The target is the ribonuclease VapC, from a bacterium of the Terrabacteria group: MTIVVDASFVVAALVDSGPVGTWADRTLESDDLAAPHLMPVEAANILRRAAQSGQITGDAASLVHADLLALSVVYFSYEPFGTRVWELRDNVTCYDAWYVALAEYLDTSMATLDRKLTKASGVRCSFLTPPKED

The starting design is a minibinder of 83 residues: MSLKERIEREYRIVKRLYERGDPADTEEIFASRFALRDAYNEARAGGELTEAEERKYSDRVREGRFLTLSFVSGQPDFSHVVR

The two are predicted to dock like this:
């Protein structure tokens, strides 16, 4: 089974040592992975900001970026999804709409940490989100 | 040496180097951590692992990642690195 993965989910799988990261990493292992070409750029930028803010060291960020590049992901171009992204533009950002449109096309789930995205009007995919803590 | 034996060997090396904490070992801990990941990926792709073995060895690969991150950073906790 293939799932669509967003950048924060992937970064959590690679860097978060807590329950969310453990869940994300096990989810990554369970399925084949798909993403828009945007995903690794967004993930790299998350790592860059985390290093700049001191949340991780530069060396740790570089190591995680190497792991990101080693993930076996099937990447998709924007153009085939552009019409659907444009249809969704009033309900979600076009960044998120690309992931949603891809998940709809593949008839599968989008794995995300963003619970608010799961409530957006007009989306036709399912979501995988972290289990509630406590 | 089987892929399972390589997984165990590289895991032990990562743990040993982490416990020593000697910065001179930086290249060696990286090499062993990547060898651990690669051996696991090869074993999984070849259908060599039971479900229980996949869980055990994936946990070792994940632990090796965080030991190596802690080794290079001095940080024990990497929660909340999200967008």
């Amino acid at each position: 089974m293939t799932i669509v993965v967003d950048a924060s989910f992937v970064v959590a799988a690679l860097v978060d040592s807590g329950p969310v990261g453990t869940w994300a990493d096990r989810t990554l292992e369970s399925d084949d992975l798909a993403a828009p070409h945007l995903m690794p750029v967004e993930a790299a930028n998350i790592l860059r900001r985390a290093a700049q803010s001191g949340q991780i060291t530069g060396d740790a960020a570089s190591l995680v970026h190497a792991d990101l590049l080693a993930l076996s992901v099937v990447y998709f171009s924007y153009e085939p999804f552009g019409t659907r992204v444009w249809e969704l533009r009033d309900n979600v950002t076009c960044y998120d709409a690309w992931y949603v449109a891809l998940a709809e096309y593949l008839d599968t789930s989008m794995a995300t940490l963003d619970r608010k995205l799961t409530k957006a009007s007009g989306v036709r995919c399912s979501f995988l989100t972290p289990p509630k803590e406590d | 040496m089987s892929l399972k034996e390589r997984i165990e060997r590289e895991y032990r090396i990562v743990k040993r180097l982490y416990e020593r904490g000697d910065p001179a070992d930086t290249e060696e801990i990286f090499a062993s951590r990547f060898a651990l990941r690669d051996a696991y990926n090869e074993a999984r792709a070849g259908g060599e692992l039971t479900e229980a073995e996949e869980r055990k060895y994936s946990d070792r690969v994940r632990e090796g990642r965080f030991l190596t991150l802690s080794f290079v950073s001095g940080q024990p906790d990497f929660s909340h690195v999200v967008r």

The site on the target combines hydrophobic residues (L14, V15, I56, L63, V64) with acidic ones (D25, E29, D59, D67). The binder meets it with its second and third helices and the loop that follows them. All structures and outcomes here are computed, and no experiment backs them. Each mutant is a variation on the running best, which at first is the starting design.

What happens with F34M and R44F in helix 2, together with F78R in the loop?

Result: The mutant is predicted to bind more weakly and is set aside. Originally, F34 lies against the target's L63, R44 hydrogen-bonds to the backbone of its E29, and F78 covers its V15 and I56. Putting a charge on that hydrophobic patch may be costly, but the mutant cannot be placed reliably and no change can be singled out.

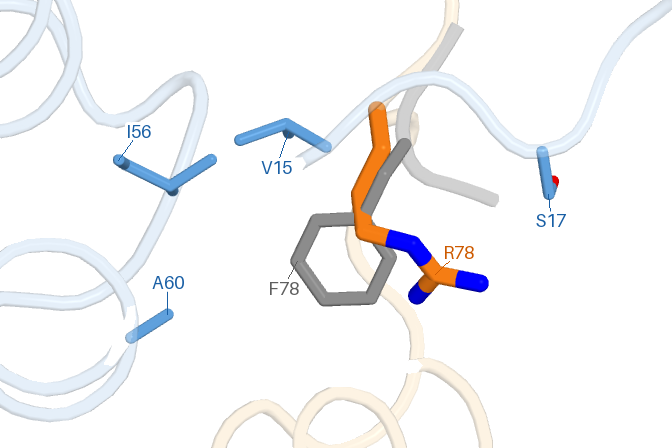
F78R near the target's V15, S17, I56 and A60, with the old side chain gray, the new one orange and target residues blue. The close-ups each come from a single predicted structure, whose polar contacts are dashed; only those that persist from model to model count as bonds in the text.

How does the binder fare with R33K in helix 2, R65N in helix 3 and F78Y in the loop?

Result: It comes out far behind in the prediction. R33 forms a salt bridge with the target's D67, while R65 reaches the target's D25, L14 and A13 backbone. Lysine keeps the first charge and tyrosine keeps the loop's ring, so the much shorter, neutral asparagine is the most drastic swap. Its share of the loss is unknown, and the mutant's position is uncertain.

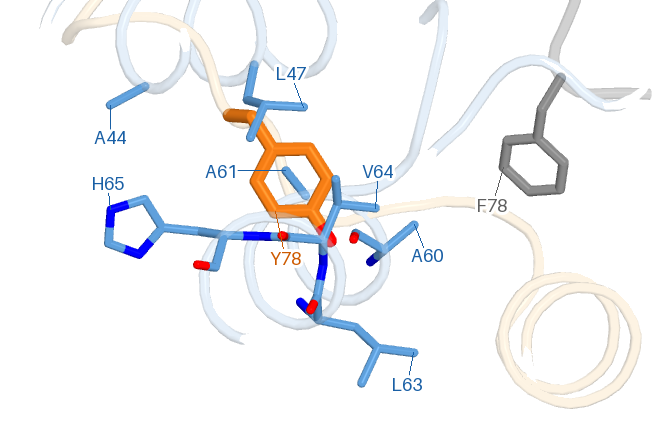
F78Y, laid onto the earlier design's pose, near the target's A60, L63 and V64.

What about F30W in helix 2, R62A in helix 3 and Q75N in the loop?

Result: The combination is predicted to impair binding. Beforehand, F30 only grazes the target's L63, and Q75 hydrogen-bonds to the backbone of its Q55. R62 does much more, pairing with the target's D25, resting on T22 and bonding to the backbone of A13, D16 and G21. Alanine can make none of those bonds, a plausible cause, though no dependable pose emerges.

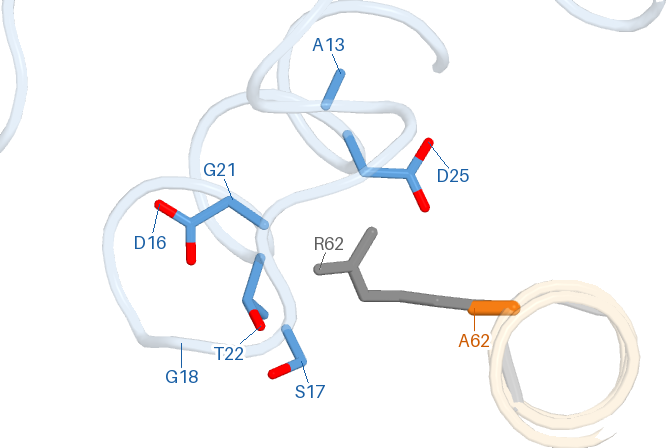
R62A, laid onto the earlier design's pose, near the target's A13, D16, G21, T22 and D25.

What follows from R65K and S73Y, both in helix 3?

Result: This mutant is far inferior by the score. Lysine retains the charge that R65 offers the target's D25 but lacks arginine's broad hydrogen-bonding head. Tyrosine adds bulk where the small S73 sits against the target's T57. Either could matter, and the model finds no trustworthy arrangement.

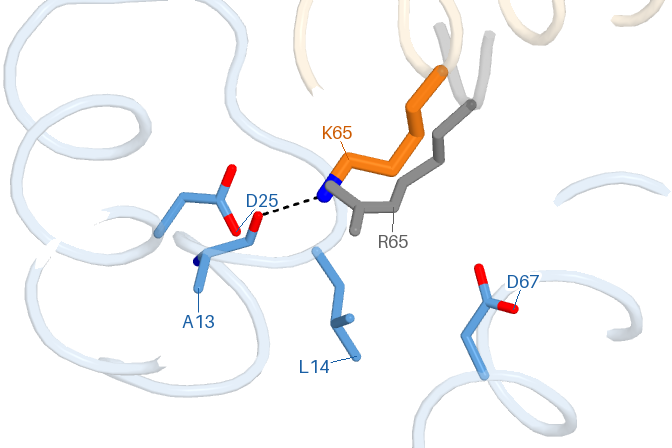
R65K near the target's A13, L14, D25 and D67.

What does R37N do in helix 2?

Result: Predicted binding is about the same, and the running best stays. The salt bridge to the target's D67 disappears, and asparagine finds no lasting partner. The binder's F34 and T68 slip off the target's L63 while its V72 moves on. The bridge seems dispensable here, perhaps because the binder's R33 also pairs with D67.

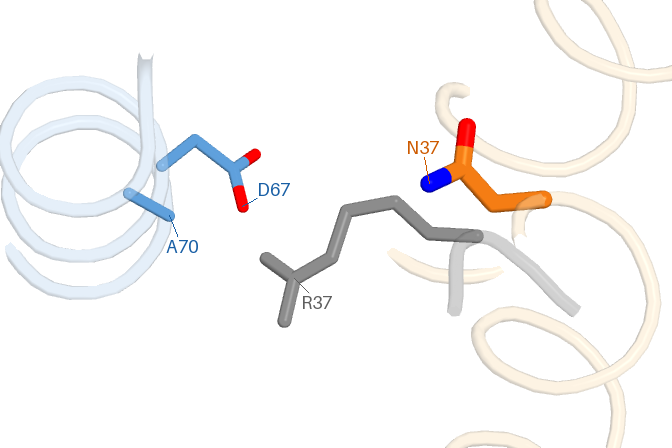
R37N near the target's D67 and A70.

How does F66N, in helix 3, affect the complex?

Result: It is predicted to destabilize the complex. The phenylalanine ring lies across the target's V15, D16 and S17, and with asparagine there the binder has no well-defined placement. A small polar side chain probably cannot cover this stretch as the broad ring does.

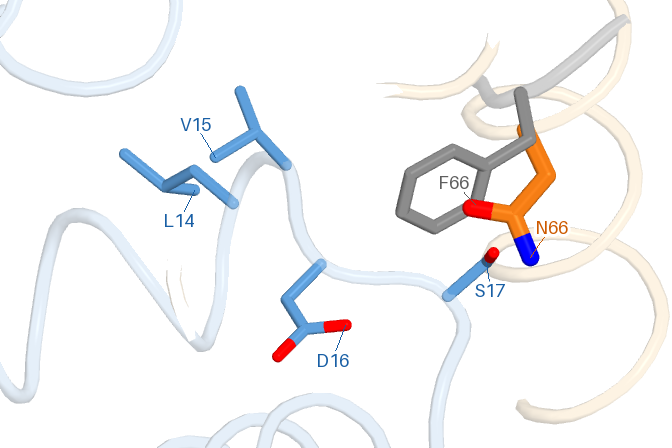
F66N near the target's L14, V15, D16 and S17.

What comes of F34K in helix 2?

Result: The prediction hardly moves, and the change is not kept. Phenylalanine touches the target's L63, whereas lysine holds no steady contact. The ring appears to add little, possibly because the binder's T68 and L69 also cover L63.

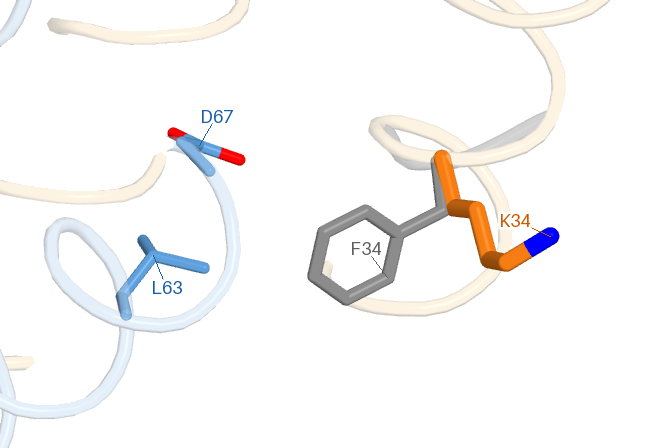
F34K near the target's L63 and D67.

What is the effect of V82G, near the end of the loop?

Result: The mutant is about level with the running best, which stands. Valine only brushes the target's S8, A12 and L113, and glycine instead makes a backbone hydrogen bond to its Q55. The binder's F78 and R83 also gain contacts, with the target's S17 and D16 respectively. The tail seems able to rearrange without a net predicted benefit.

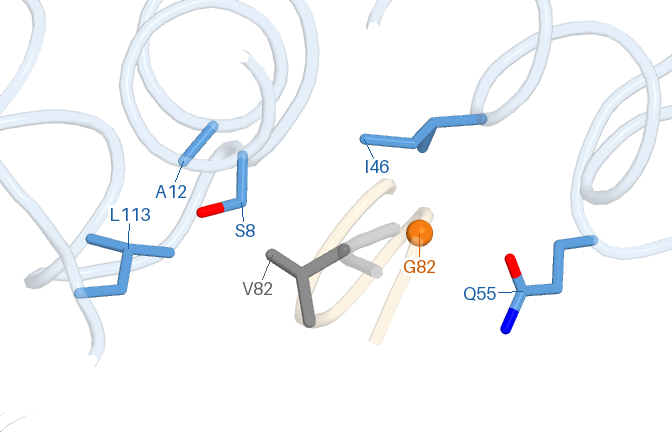
V82G near the target's S8, A12, Q55 and L113.

And what of F34L in helix 2?

Result: Again, predicted binding is essentially unchanged, and nothing is carried forward. Leucine is hydrophobic, yet it too loses the contact with the target's L63. Since a charged and a nonpolar replacement fare alike, this position looks tolerant.

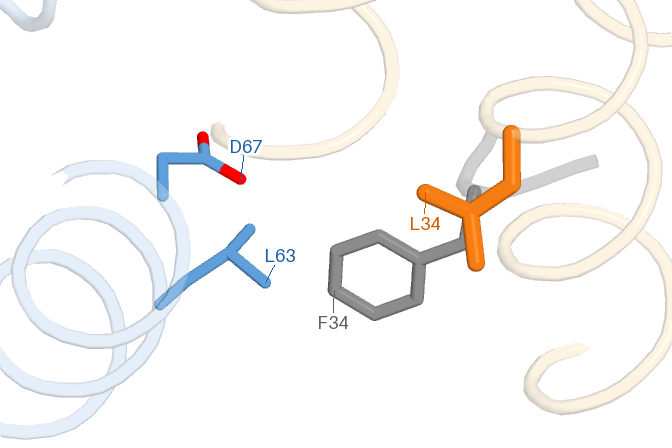
F34L near the target's L63 and D67.

What does R65Q do in helix 3?

Result: The mutant is predicted to bind far more weakly. Glutamine can hydrogen-bond, but it is shorter than arginine and cannot form the salt bridge with the target's D25. No reliable pose remains. With asparagine and lysine also appearing in large losses, this single change suggests that the position needs arginine's reach, charge and shape together.

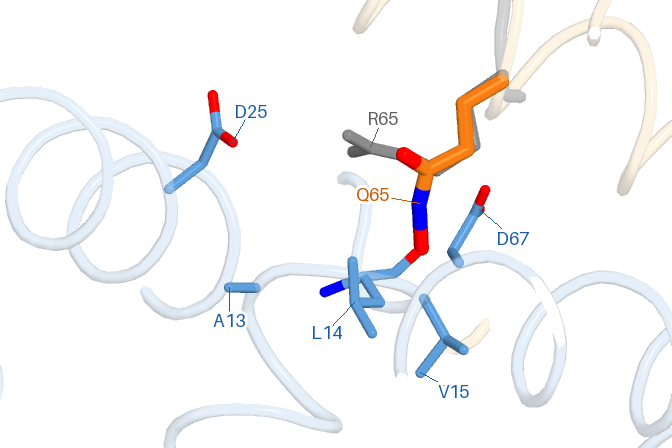
R65Q near the target's A13, L14, V15, D25 and D67.

How do R33Y and R44K, both in helix 2, work out?

Result: The pair is predicted to improve binding greatly and becomes the running best. Y33 trades arginine's salt bridge with the target's D67 for a hydrogen bond, and its ring lies against both D67 and L63. K44 keeps the bond to the backbone of the target's E29 and adds a salt bridge to its side chain. Tyrosine suits a spot where acidic and hydrophobic surfaces meet, and lysine suits the acid, but the credit cannot be divided.

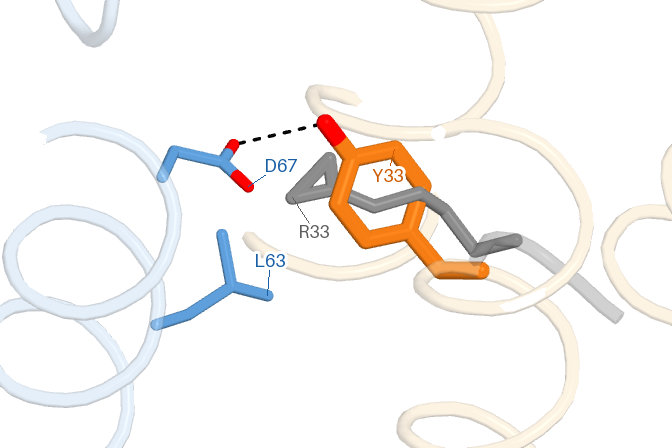
R33Y near the target's L63 and D67.

What happens with F30L in helix 2?

Result: It comes out ahead in the prediction and is carried forward. In the running best, F30 presses on the target's D59 and L63, whereas leucine only skims L63. Elsewhere, the binder's Q75 gains contacts with the target's Q55, I56 and T57, while its R65 and V72 lose some. The smaller side chain may let the binder settle differently, though the local contacts alone do not explain the gain.

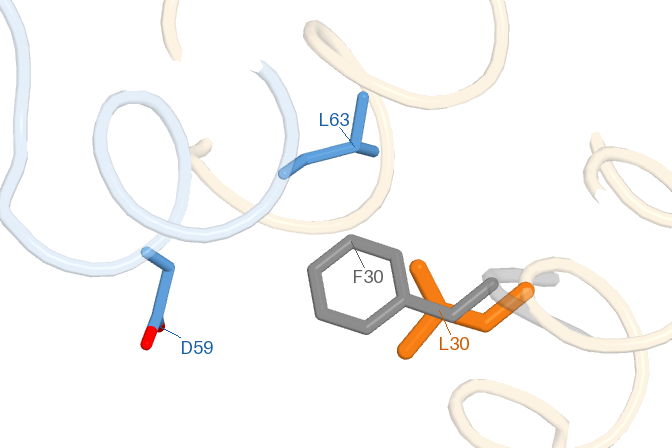
F30L near the target's D59 and L63.

What about A31S, next door in helix 2?

Result: The score shows no real difference, so alanine stays. Neither residue makes a lasting contact with the target, and the added hydroxyl apparently has nothing there to engage.

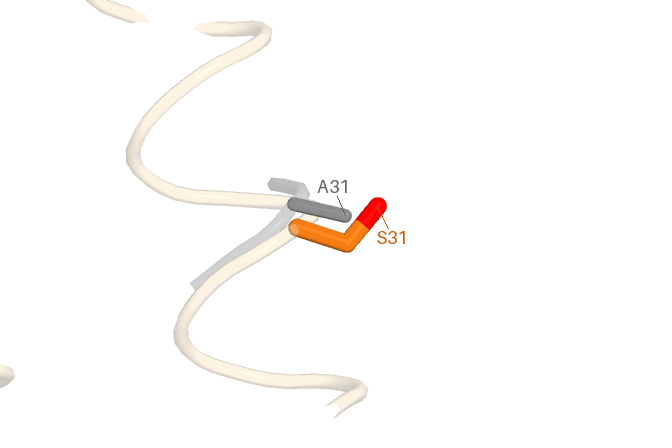
A31S, with no target residue close enough to be drawn.

What follows from S58K in helix 3 with V82S in the loop?

Result: The mutant falls far behind in the prediction and is dropped. K58 still touches the target's E29, as serine does, and adds a salt bridge with its D25. However, the binder's Y40 loses its hold on E29, and K44 loses its bond to that residue's backbone. S82 keeps valine's contact with the target's A12 but gives up V11. Lysine may crowd the group around E29, although neither change is tested alone.

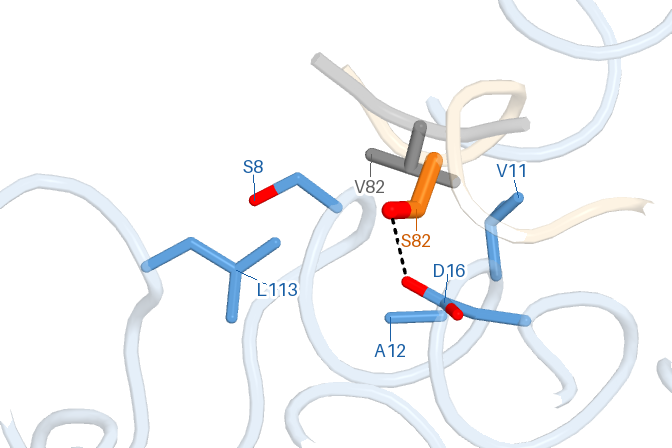
V82S near the target's S8, V11, A12 and L113.

How does the binder fare with T26K in helix 2, E54R in helix 3 and P76H in the loop?

Result: This mutant is superior by the score and becomes the running best. None of the old residues contacts the target steadily. Now K26 forms a salt bridge with the target's D59, and R54 forms one with its E29, also taking over the backbone hydrogen bond that the binder's K44 gives up. H76 finds no partner. Matching the target's acids with positive charges is the likely explanation, though the changes are not separated.

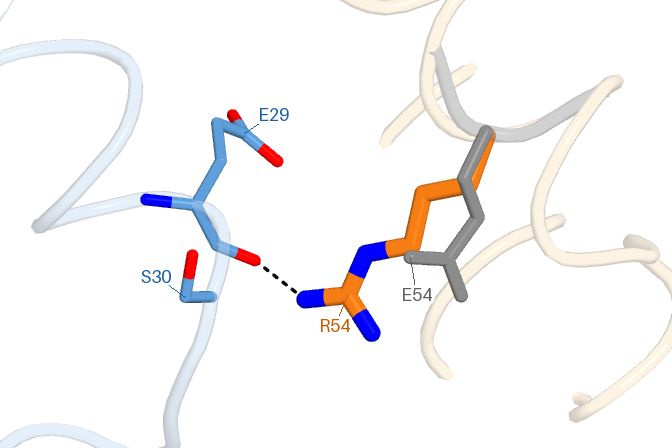
E54R near the target's E29 and S30.

What comes of Y40F in helix 2 with R54H and R62L in helix 3?

Result: Together they are predicted to destabilize the complex severely, and they are discarded. F40 lacks the hydroxyl that bonds to the target's E29, and H54 touches E29 without arginine's salt bridge or backbone bond. L62 still rests on the target's D25 but loses that salt bridge and the bonds to the A13, D16 and G21 backbone. Mere contact seems a poor substitute for polar bonds at these positions.

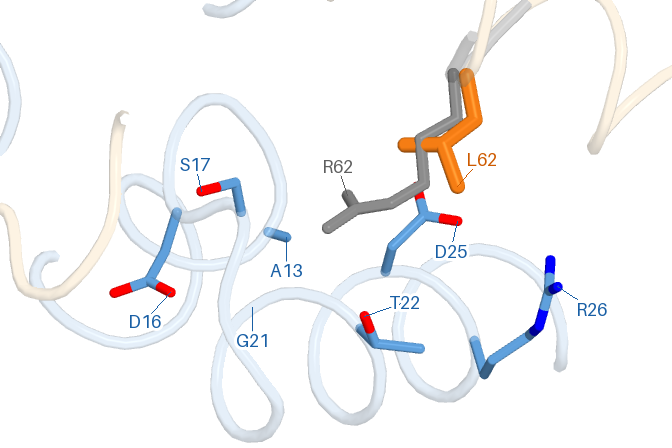
R62L near the target's A13, D16, G21 and D25.

What is the effect of K44Y in helix 2 with R62E and F66E in helix 3?

Result: Predicted binding is much weaker, and the running best is retained. The changes remove the charges that pair with the target's E29 and D25, along with the ring over its V15, D16 and S17. The new glutamates would face the target's D25 and D16, so repulsion is plausible, but the pose is too uncertain to show it.

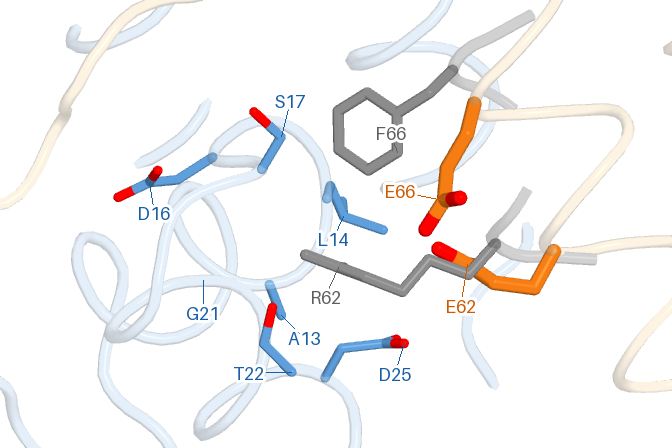
R62E and F66E near the target's A13, D16, S17, G21 and D25.

The best design overall carries T26K, F30L, R33Y, R44K, E54R and P76H. It comes out far ahead of the start in the prediction, with a confidently modelled interface.

Its sequence is: MSLKERIEREYRIVKRLYERGDPADKEEILASYFALRDAYNEAKAGGELTEAERRKYSDRVREGRFLTLSFVSGQHDFSHVVR

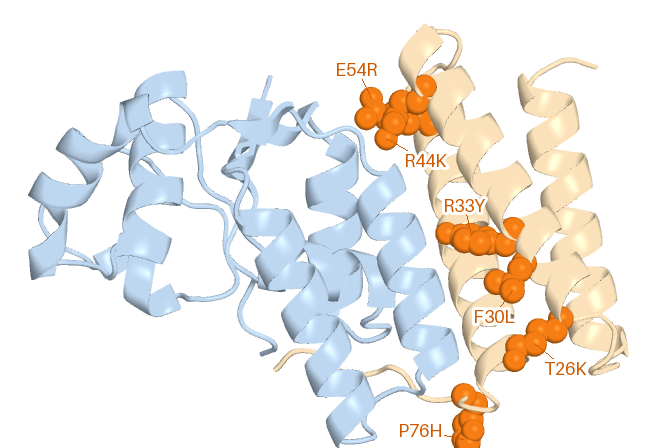
The whole final complex, with the target pale blue, the binder pale orange and the side chains that differ from the start as orange spheres.

For this target, the predictions favor a binder anchored by helix 3. Arginine is preferred at 65, which in the final model touches the target's L14 and pairs with its D67. Arginine also looks important at 62, where it engages the target's D25 and nearby backbone, although it is only ever replaced alongside other changes. Position 66 favors a broad ring over the target's V15 to S17. The binder's L69, F78, V81 and V82 cover further hydrophobic surface, though L69 and V81 are untested.

Around this core, the predictions favor partners for the target's acids: K26 for D59, Y33 for D67, and Y40, K44 and R54 for E29. Leucine is preferred to phenylalanine at binder position 30, while 31, 34 and 37 tolerate the single changes tried. The predictions argue against replacing R62 or R65, putting a small polar residue at 66, or facing the target's acids with more acids. A new salt bridge also seems a poor bargain when, as in the mutant with K58, established bonds nearby are lost.